Designing a minibinder for pyridoxamine 5'-phosphate oxidase

The binder covers a patch of Bacillales pyridoxamine 5'-phosphate oxidase formed by a helix and neighbouring loops, where hydrophobic side chains lie among acidic and basic ones. All structures and binding effects described here come from computation, not measurement.

Target: MVNRVDTKLKDDLLKMLKNEQFVTLATVHHETGSPDMNSISWVYAPDEKTIRFAVDRRSRSVENIKQKPEATLNIIGSGSSYAVFGQAEVKVDVIEGPPLKLALIELTVNEVKDIMFYGARVTKSVAYEKTYDEEAAAKLDRQVMTALQTVNDQS

Starting binder: GVRFSDLMDAAQAYAERQRRIFARLFGAPTMRIAELRRARKKGRDAYEATLRYTDDDGKVKTFDFNIYREQLRQ

Modelled complex:
């Protein structure tokens, strides 16, 4: 089988998703039905079947998910390009605490597919940097990642 | 060299660039620099910037950050 298909996150991807990562989110455009896409970074996989992420609450992605829960994440790393398919839910409309206006979304993983084209491998993960004050960025990132990590701890 | 106290204009320009970005990130288009003053933070000279904005509930909020010499290099 050239491209593996799994029903859960394997160890490498799970480890990668314990930290902030450059990820692309695909949703169904609620007006046109076309693929709609955003880049996101605040992601956290608490276990092999679950990925939480934050998006700007003003993003069309929030309404898209409310109308159609099917969503796909693309993650480039661990030697390849992966598509993670699942059902998304807006778990928190606005994350409290940080001044950022973010929704918390939880994806239940249904399928993980290696989508790399034949004859190639990814040799470096995506690198990116914040374009504003590094100290402020680190503080805000910690607040958001903590929210993703702890959203269900009282349940 | 340039004394840290003489970097106020550079600190103001840096703070204004941050203000524009934070205004967008926080959804607070009325955000302004309320204060920019010299301070010492963890034994280092700094300019402390205080941004002031109004949140969605109409409450006045502030957001502070520090600007050090290395952030003011051209």
């Amino acid at each position: 089988m050239v491209n593996r298909v799994d029903t859960k996150l394997k160890d490498d991807l799970l480890k990668m998703l314990k930290n902030e990562q450059f990820v692309t989110l695909a949703t169904v455009h609620h007006e046109t039905g076309s693929p709609d896409m955003n880049s996101i970074s605040w992601v956290y996989a608490p276990d092999e079947k679950t990925i939480r992420f934050a998006v700007d609450r003003r993003s069309r992605s929030v309404e898209n998910i409310k109308q159609k829960p099917e969503a796909t994440l693309n993650i480039i790393g661990s030697g390849s390009s992966y598509a993670v398919f699942g059902q998304a839910e807006v778990k928190v409309d606005v994350i409290e605490g940080p001044p950022l206006k973010l929704a918390l979304i939880e994806l239940t993983v249904n399928e993980v597919k290696d989508i790399m084209f034949y004859g190639a491998r990814v040799t470096k993960s995506v690198a990116y940097e914040k374009t504003y004050d590094e100290e402020a960025a680190a503080k805000l990132d910690r607040q958001v990642m903590t929210a993703l990590q702890t959203v269900n701890d009282q349940s | 060299g340039v004394r840290f106290s003489d970097l106020m204009d550079a600190a103001q320009a840096y703070a204004e660039r941050q203000r524009r970005i934070f205004a967008r990130l926080f959804g607070a288009p009325t955000m302004r620099i309320a204060e920019l003053r010299r301070a010492r933070k963890k034994g280092r000279d700094a300019y402390e910037a205080t941004l002031r904005y109004t949140d969605d509930d109409g409450k006045v909020k502030t957001f502070d950050f520090n600007i050090y010499r290395e952030q003011l290099r051209q």

Every mutation is in the 74-residue binder. Residues numbered above 74 belong to the target, and lower numbers belong to the binder unless stated otherwise.

Initially, the binder's first helix lies against the target's Pro99, Leu100, Tyr132 and Asp133, while its third strand meets Asp133, Ala136 and Leu140. Each design is compared with its parent, the best design so far.

1. Lysine 61 to arginine and aspartate 64 to glutamate alter third-strand residues with no stable target contact. The pair is predicted to be harmful. The binder cannot be placed reliably, so contacts offer no explanation.

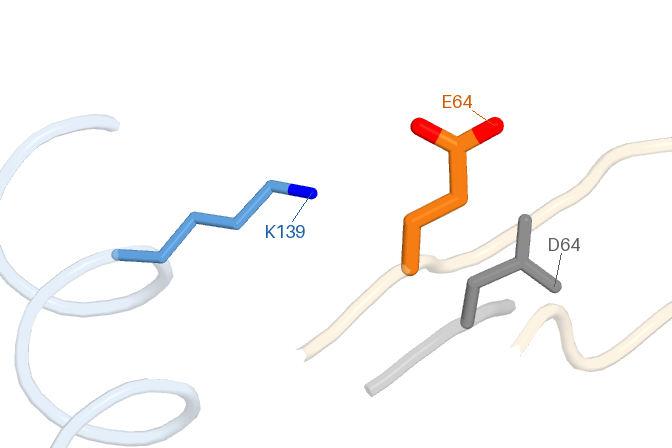
Aspartate 64 to glutamate near Lys139, with the old side chain gray, the new one orange and the target's residue blue. Only one of the repeated predictions is pictured each time, with dashes for its possible hydrogen bonds; the text follows the consensus of the predictions, so the two can differ.

2. Aspartate 64 to glutamate now accompanies glutamine 71 to lysine, in the second helix, where Gln71 hydrogen-bonds to Asp133. This combination is predicted to be helpful and becomes the parent. Lys71 forms a salt bridge with Glu134, and the Glu64 backbone hydrogen-bonds to Lys139. A positive charge plausibly suits this acidic stretch of the target, though neither mutation is tested alone.

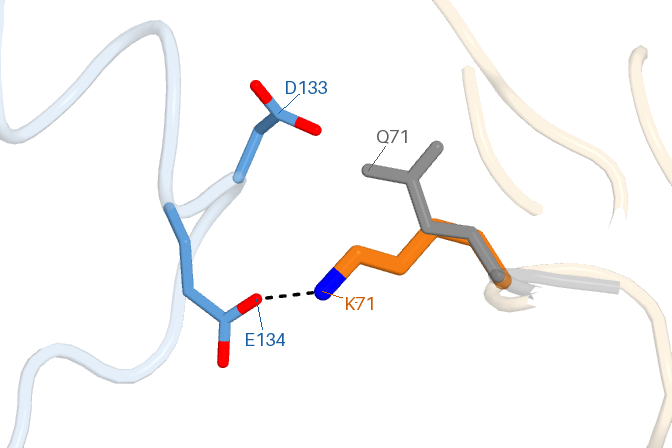
Glutamine 71 to lysine, with the target's Asp133 and Glu134.

3. Phenylalanine 63 to serine and phenylalanine 65 to asparagine change the third strand. Phe63 rests against Pro99, Ala136, Lys139 and Leu140, and Phe65 against Asp133. The change is predicted to be very harmful. No dependable binding arrangement emerges, probably because small polar groups cannot replace the rings' broad packing surface.

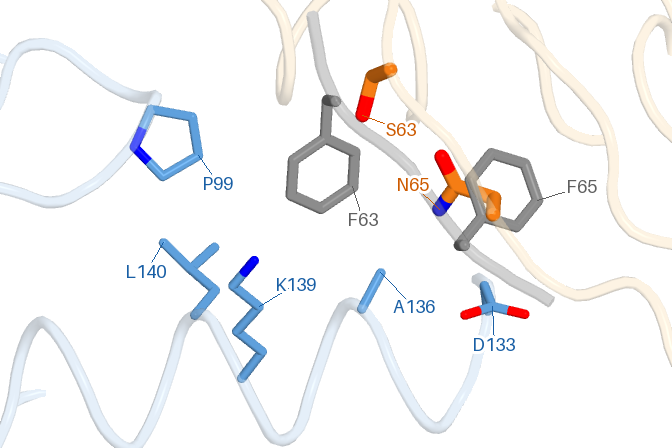
Phenylalanine 63 to serine and phenylalanine 65 to asparagine, with the target's Pro99, Asp133, Ala136, Lys139 and Leu140.

4. Phenylalanine 26 to tryptophan changes a first-helix residue touching Pro99, Leu100 and Leu140, while phenylalanine 65 to histidine changes the ring against Asp133. Together they are predicted to be very harmful, and the binder's placement is again uncertain. Tryptophan may crowd its site, or histidine may be too polar.

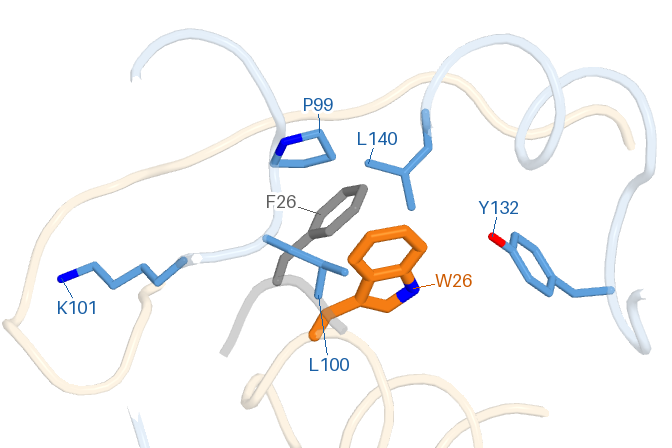
Phenylalanine 26 to tryptophan, with the target's Pro99, Leu100, Lys101, Tyr132 and Leu140.

5. This design combines phenylalanine 22 to leucine, leucine 25 to methionine, tyrosine 53 to tryptophan and lysine 61 to arginine. In the first helix, Phe22 touches Tyr132 and Ala136, and Leu25 touches Leu100 and Tyr132. Second-strand Tyr53 grazes Pro99, and Lys61 has no regular partner. Predicted to be helpful, all four are carried forward. Leu22 and Met25 keep only Tyr132, and Phe26 and Phe63 lose Leu140, but Trp53 settles against Pro99. Its larger ring may offset those losses and Arg61's closeness to the similarly charged Lys101.

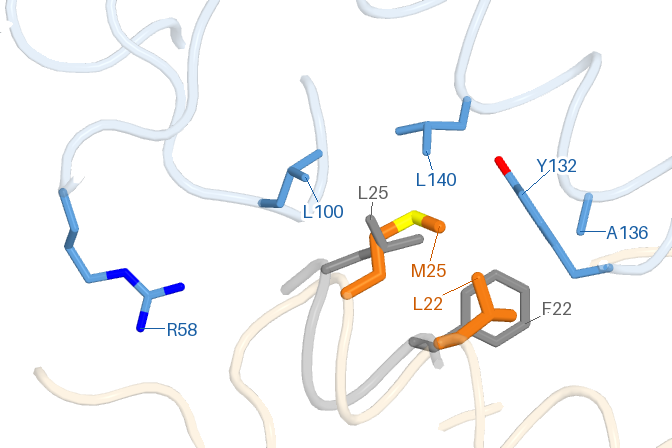
Leucine 25 to methionine and phenylalanine 22 to leucine, with the target's Arg58, Leu100, Tyr132, Ala136 and Leu140.

6. Glutamate 48 to tyrosine and alanine 49 to valine in the second strand join lysine 59 to aspartate in the third and glutamate 70 to aspartate in the second helix. None of the old residues consistently touches the target. The set is predicted to be helpful and is kept. The replacements make no lasting contact either, but Phe26 and Phe63 regain Leu140, and binder Asp57 pairs with target Arg57. The effect may be indirect.

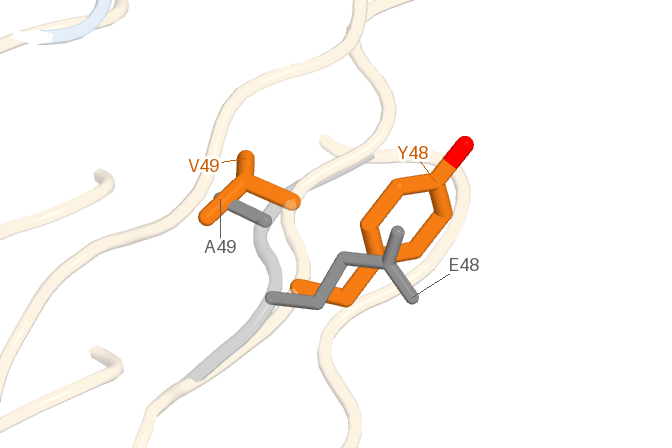
Glutamate 48 to tyrosine and alanine 49 to valine, with no target residue near enough to draw.

7. The mutations are arginine 61 to lysine, asparagine 66 to glutamate, lysine 71 to arginine and arginine 73 to serine. Arg61, near Lys101, touches Pro99 and hydrogen-bonds to the Pro98 backbone. Third-strand Asn66 brushes Asp133 and Glu135, Lys71 pairs with Glu134, and Arg73 has no partner. This design is predicted to be harmful. Arg71 retains its salt bridge, but Lys61 disengages, and the bridges to target Arg57 and Lys139 disappear. Glu66 also sits near Glu135, which probably repels it.

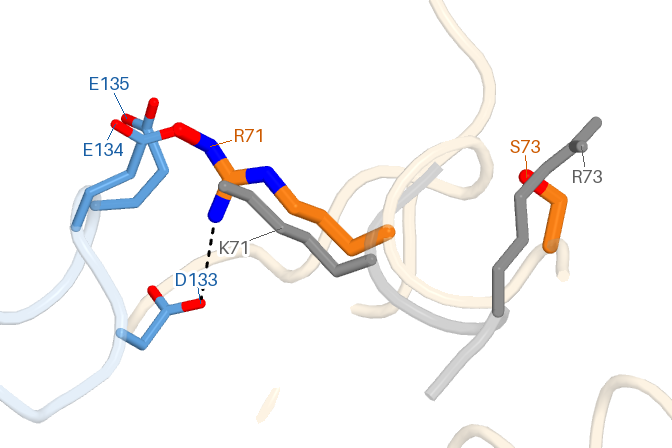
Lysine 71 to arginine and arginine 73 to serine, with the target's Asp133, Glu134 and Glu135.

8. Methionine 25 to tryptophan and lysine 71 to tyrosine replace the partners of Tyr132 and Glu134, respectively. The result is predicted to be harmful. Trp25 reaches the target's Trp42, Leu100, Tyr132 and Leu140, and binder Asp56 pairs with Lys101. However, Ile21 loses Tyr132, and Tyr71 only skims the acidic stretch. Losing the Glu134 salt bridge may outweigh the added packing.

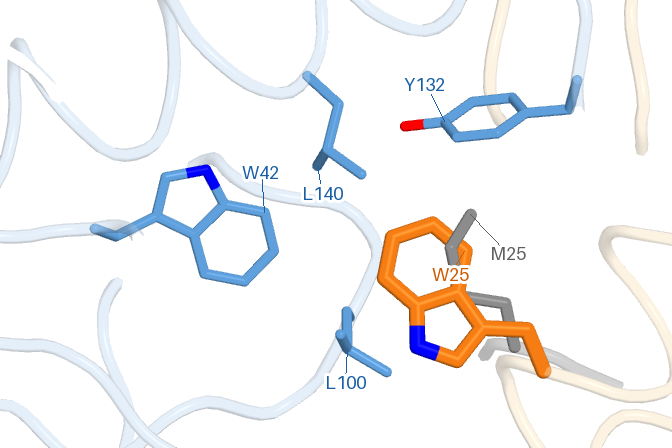
Methionine 25 to tryptophan, with the target's Trp42, Leu100, Tyr132 and Leu140.

9. Leucine 7 to aspartate and glutamine 18 to asparagine both fall in the first helix. Leu7 has no stable contact, while Gln18 touches Asp133 and hydrogen-bonds to its backbone. The pair is predicted to be helpful, giving a new parent. The shorter Asn18 preserves both interactions, Asp7 remains unengaged, and binder Asp56 gains a salt bridge with Lys101. That bridge may contribute, but contacts at the mutated sites do not explain the gain.

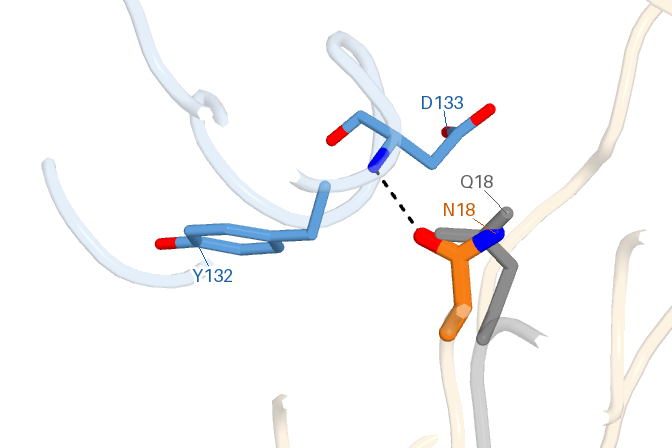
Glutamine 18 to asparagine, with the target's Tyr132 and Asp133.

10. Methionine 25 to leucine and lysine 71 to tyrosine revisit the contacts with Tyr132 and Glu134. They are predicted to be harmful together. Leu25 adds Leu100, Tyr71 touches and hydrogen-bonds to Glu134, and Asp56 loses Lys101. A neutral hydrogen bond may be a poor substitute for a charge pair.

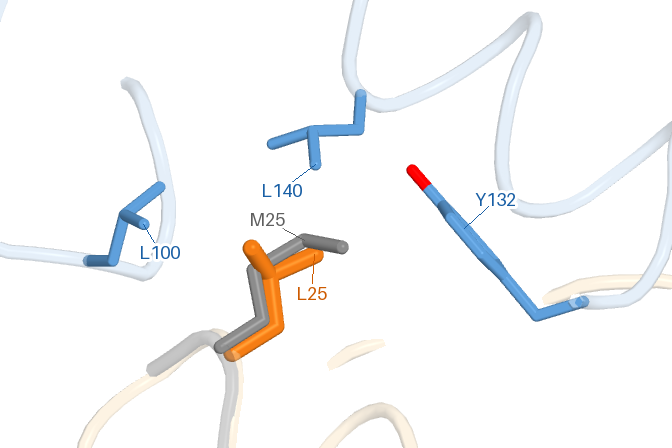
Methionine 25 to leucine, with the target's Leu100, Tyr132 and Leu140.

11. The first helix receives tyrosine 14 to asparagine, isoleucine 21 to threonine, leucine 22 to tyrosine and methionine 25 to tryptophan. Tyr14 touches and hydrogen-bonds to Asp133, and the others lie against Tyr132. This set is predicted to be very harmful. The binder shifts, Asn14 and Thr21 disengage, and Asn18 loses Asp133. Tyr22 and Trp25 still meet Tyr132 and new hydrogen bonds form elsewhere, but these apparently cannot replace the helix's original fit.

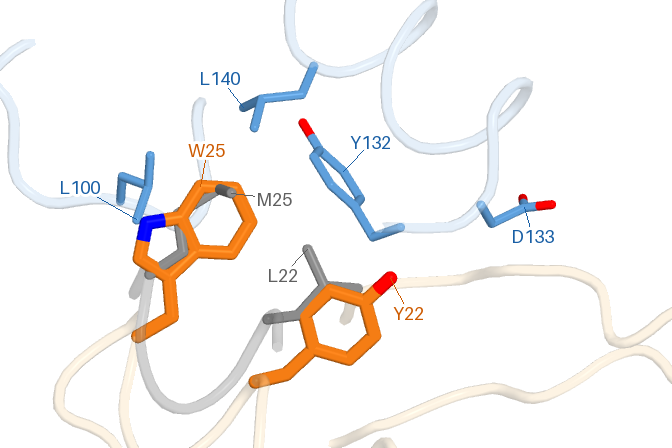
Methionine 25 to tryptophan and leucine 22 to tyrosine, with the target's Leu100, Tyr132, Asp133 and Leu140.

12. Aspartate 57 to isoleucine changes a loop residue now paired with Lys101, and isoleucine 67 to tyrosine changes a third-strand residue grazing Asp133. The design is predicted to be harmful. Tyr67 adds nothing, Ile57 has no partner, Asp55 also loses Lys101, and Arg61 loses Pro98. The acidic cluster probably helps hold this region against the target.

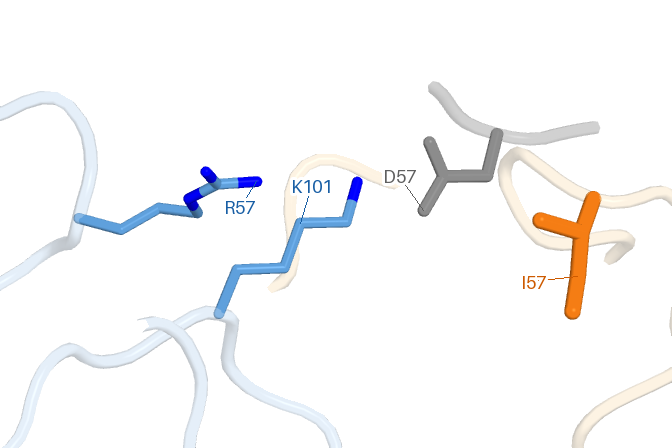
Aspartate 57 to isoleucine, with the target's Arg57 and Lys101.

13. Phenylalanine 26 to leucine replaces the ring against Pro99, Leu100 and Leu140, while lysine 71 to glycine replaces Glu134's partner. Their joint effect is predicted to be very harmful. Leu26 reaches only Leu100, Gly71 makes no stable contact, and Asp56 loses Lys101. Reduced packing and lost salt bridges could both matter.

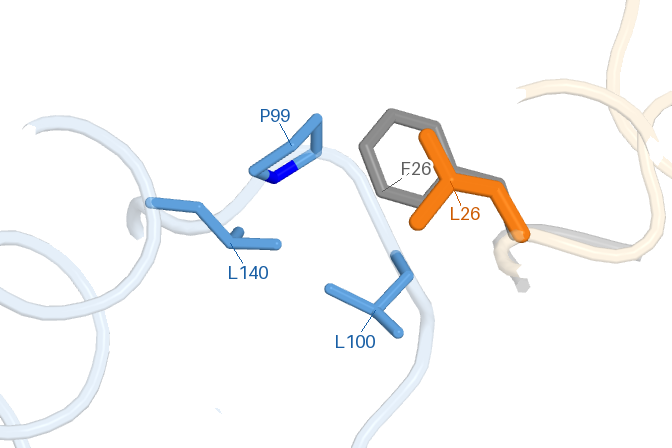
Phenylalanine 26 to leucine, with the target's Pro99, Leu100 and Leu140.

14. Leucine 22 to alanine and isoleucine 67 to histidine alter a contact with Tyr132 and a faint one with Asp133. These are predicted to be very harmful in combination. His67 stays marginal, Ala22 falls short of Tyr132, and contacts with Lys101, Glu135 and Lys139 are lost elsewhere. Leucine's bulk may help seat the wider interface.

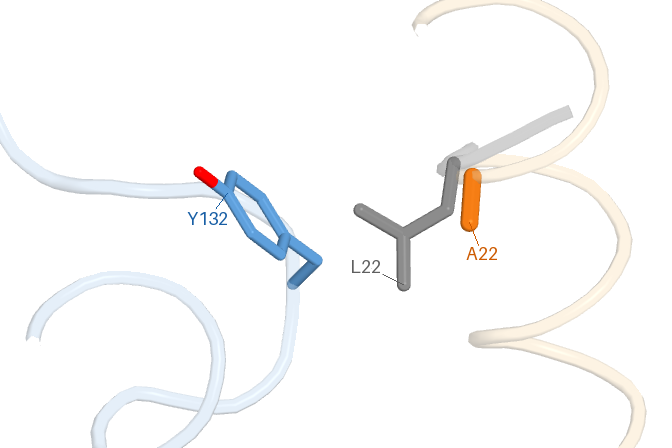
Leucine 22 to alanine, with the target's Tyr132.

15. Phenylalanine 63 to valine accompanies lysine 71 to tyrosine. In the parent, Phe63 spans Pro99, Ala136 and Lys139, and Lys71 pairs with Glu134. The change is predicted to be very harmful. Val63 keeps only Pro99, Tyr71 disengages, and links to Pro98, Lys101 and Lys139 break, although Tyr68 gains a hydrogen bond to Glu135. Valine seems too short to connect the target's loop and helix.

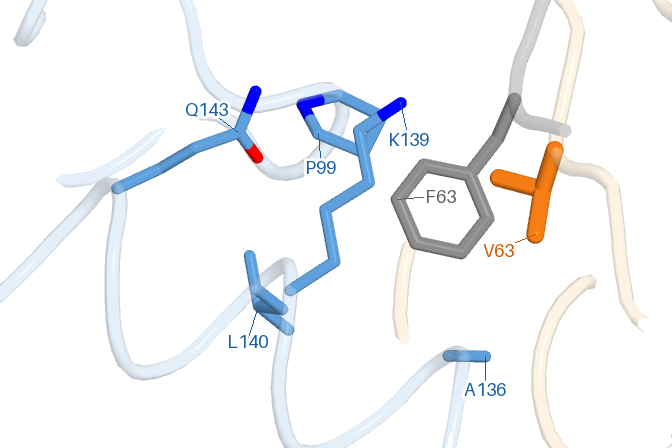
Phenylalanine 63 to valine, with the target's Pro99, Ala136, Lys139, Leu140 and Gln143.

16. Glycine 1 to arginine at the chain's start joins alanine 10 to aspartate, methionine 25 to phenylalanine and arginine 69 to serine in the helices. Only Met25 has a steady partner, Tyr132. The combination is predicted to be harmful. Phe25 touches the target's Trp42, Leu100, Tyr132 and Leu140, and the others remain unengaged, so the contacts leave the decline unexplained.

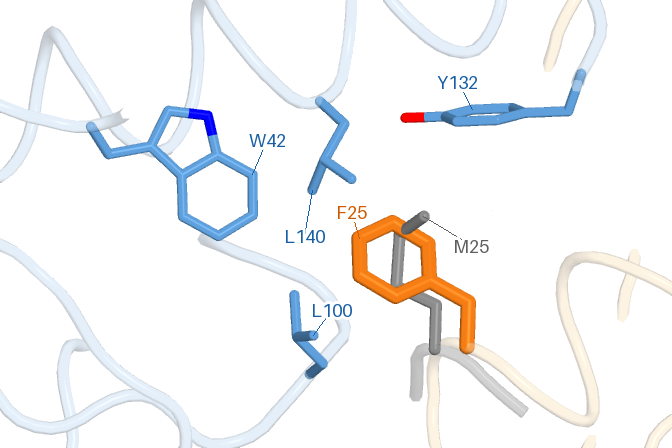
Methionine 25 to phenylalanine, with the target's Trp42, Leu100, Tyr132 and Leu140.

Design 9 is the best overall and is predicted to be far better than the start. It carries the mutations of designs 2, 5, 6 and 9.

Final binder: GVRFSDDMDAAQAYAERNRRILARMFGAPTMRIAELRRARKKGRDAYYVTLRWTDDDGDVRTFEFNIYRDKLRQ

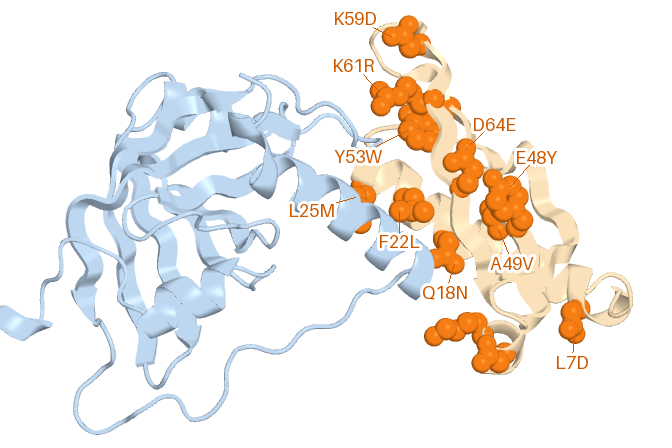
The final complex, with the target pale blue, the binder pale orange and side chains that differ from the start as orange spheres.

The predictions favor a hydrophobic centre bordered by complementary charges. Phenylalanines at binder positions 26, 63 and 65, together with Trp53, cover the surface around Pro99, Leu100, Ala136 and Leu140. Medium-sized hydrophobic residues at 21, 22 and 25 meet Tyr132, while Tyr14 and Asn18 hydrogen-bond to Asp133. Around the edge, the favored design offers aspartates 55 to 57 to the target's Lys101 and Arg57, Glu64 to Lys139, Lys71 to Glu134, and Arg61 to the Pro98 backbone.

The predictions disfavor replacing those phenylalanines, shrinking position 22 to alanine, removing the charge at 57 or 71, and placing an acid beside Glu135. Aromatic residues at 25 touch more of the target, yet appear in no improved design. Because every design combines mutations, these preferences for individual positions remain inferences.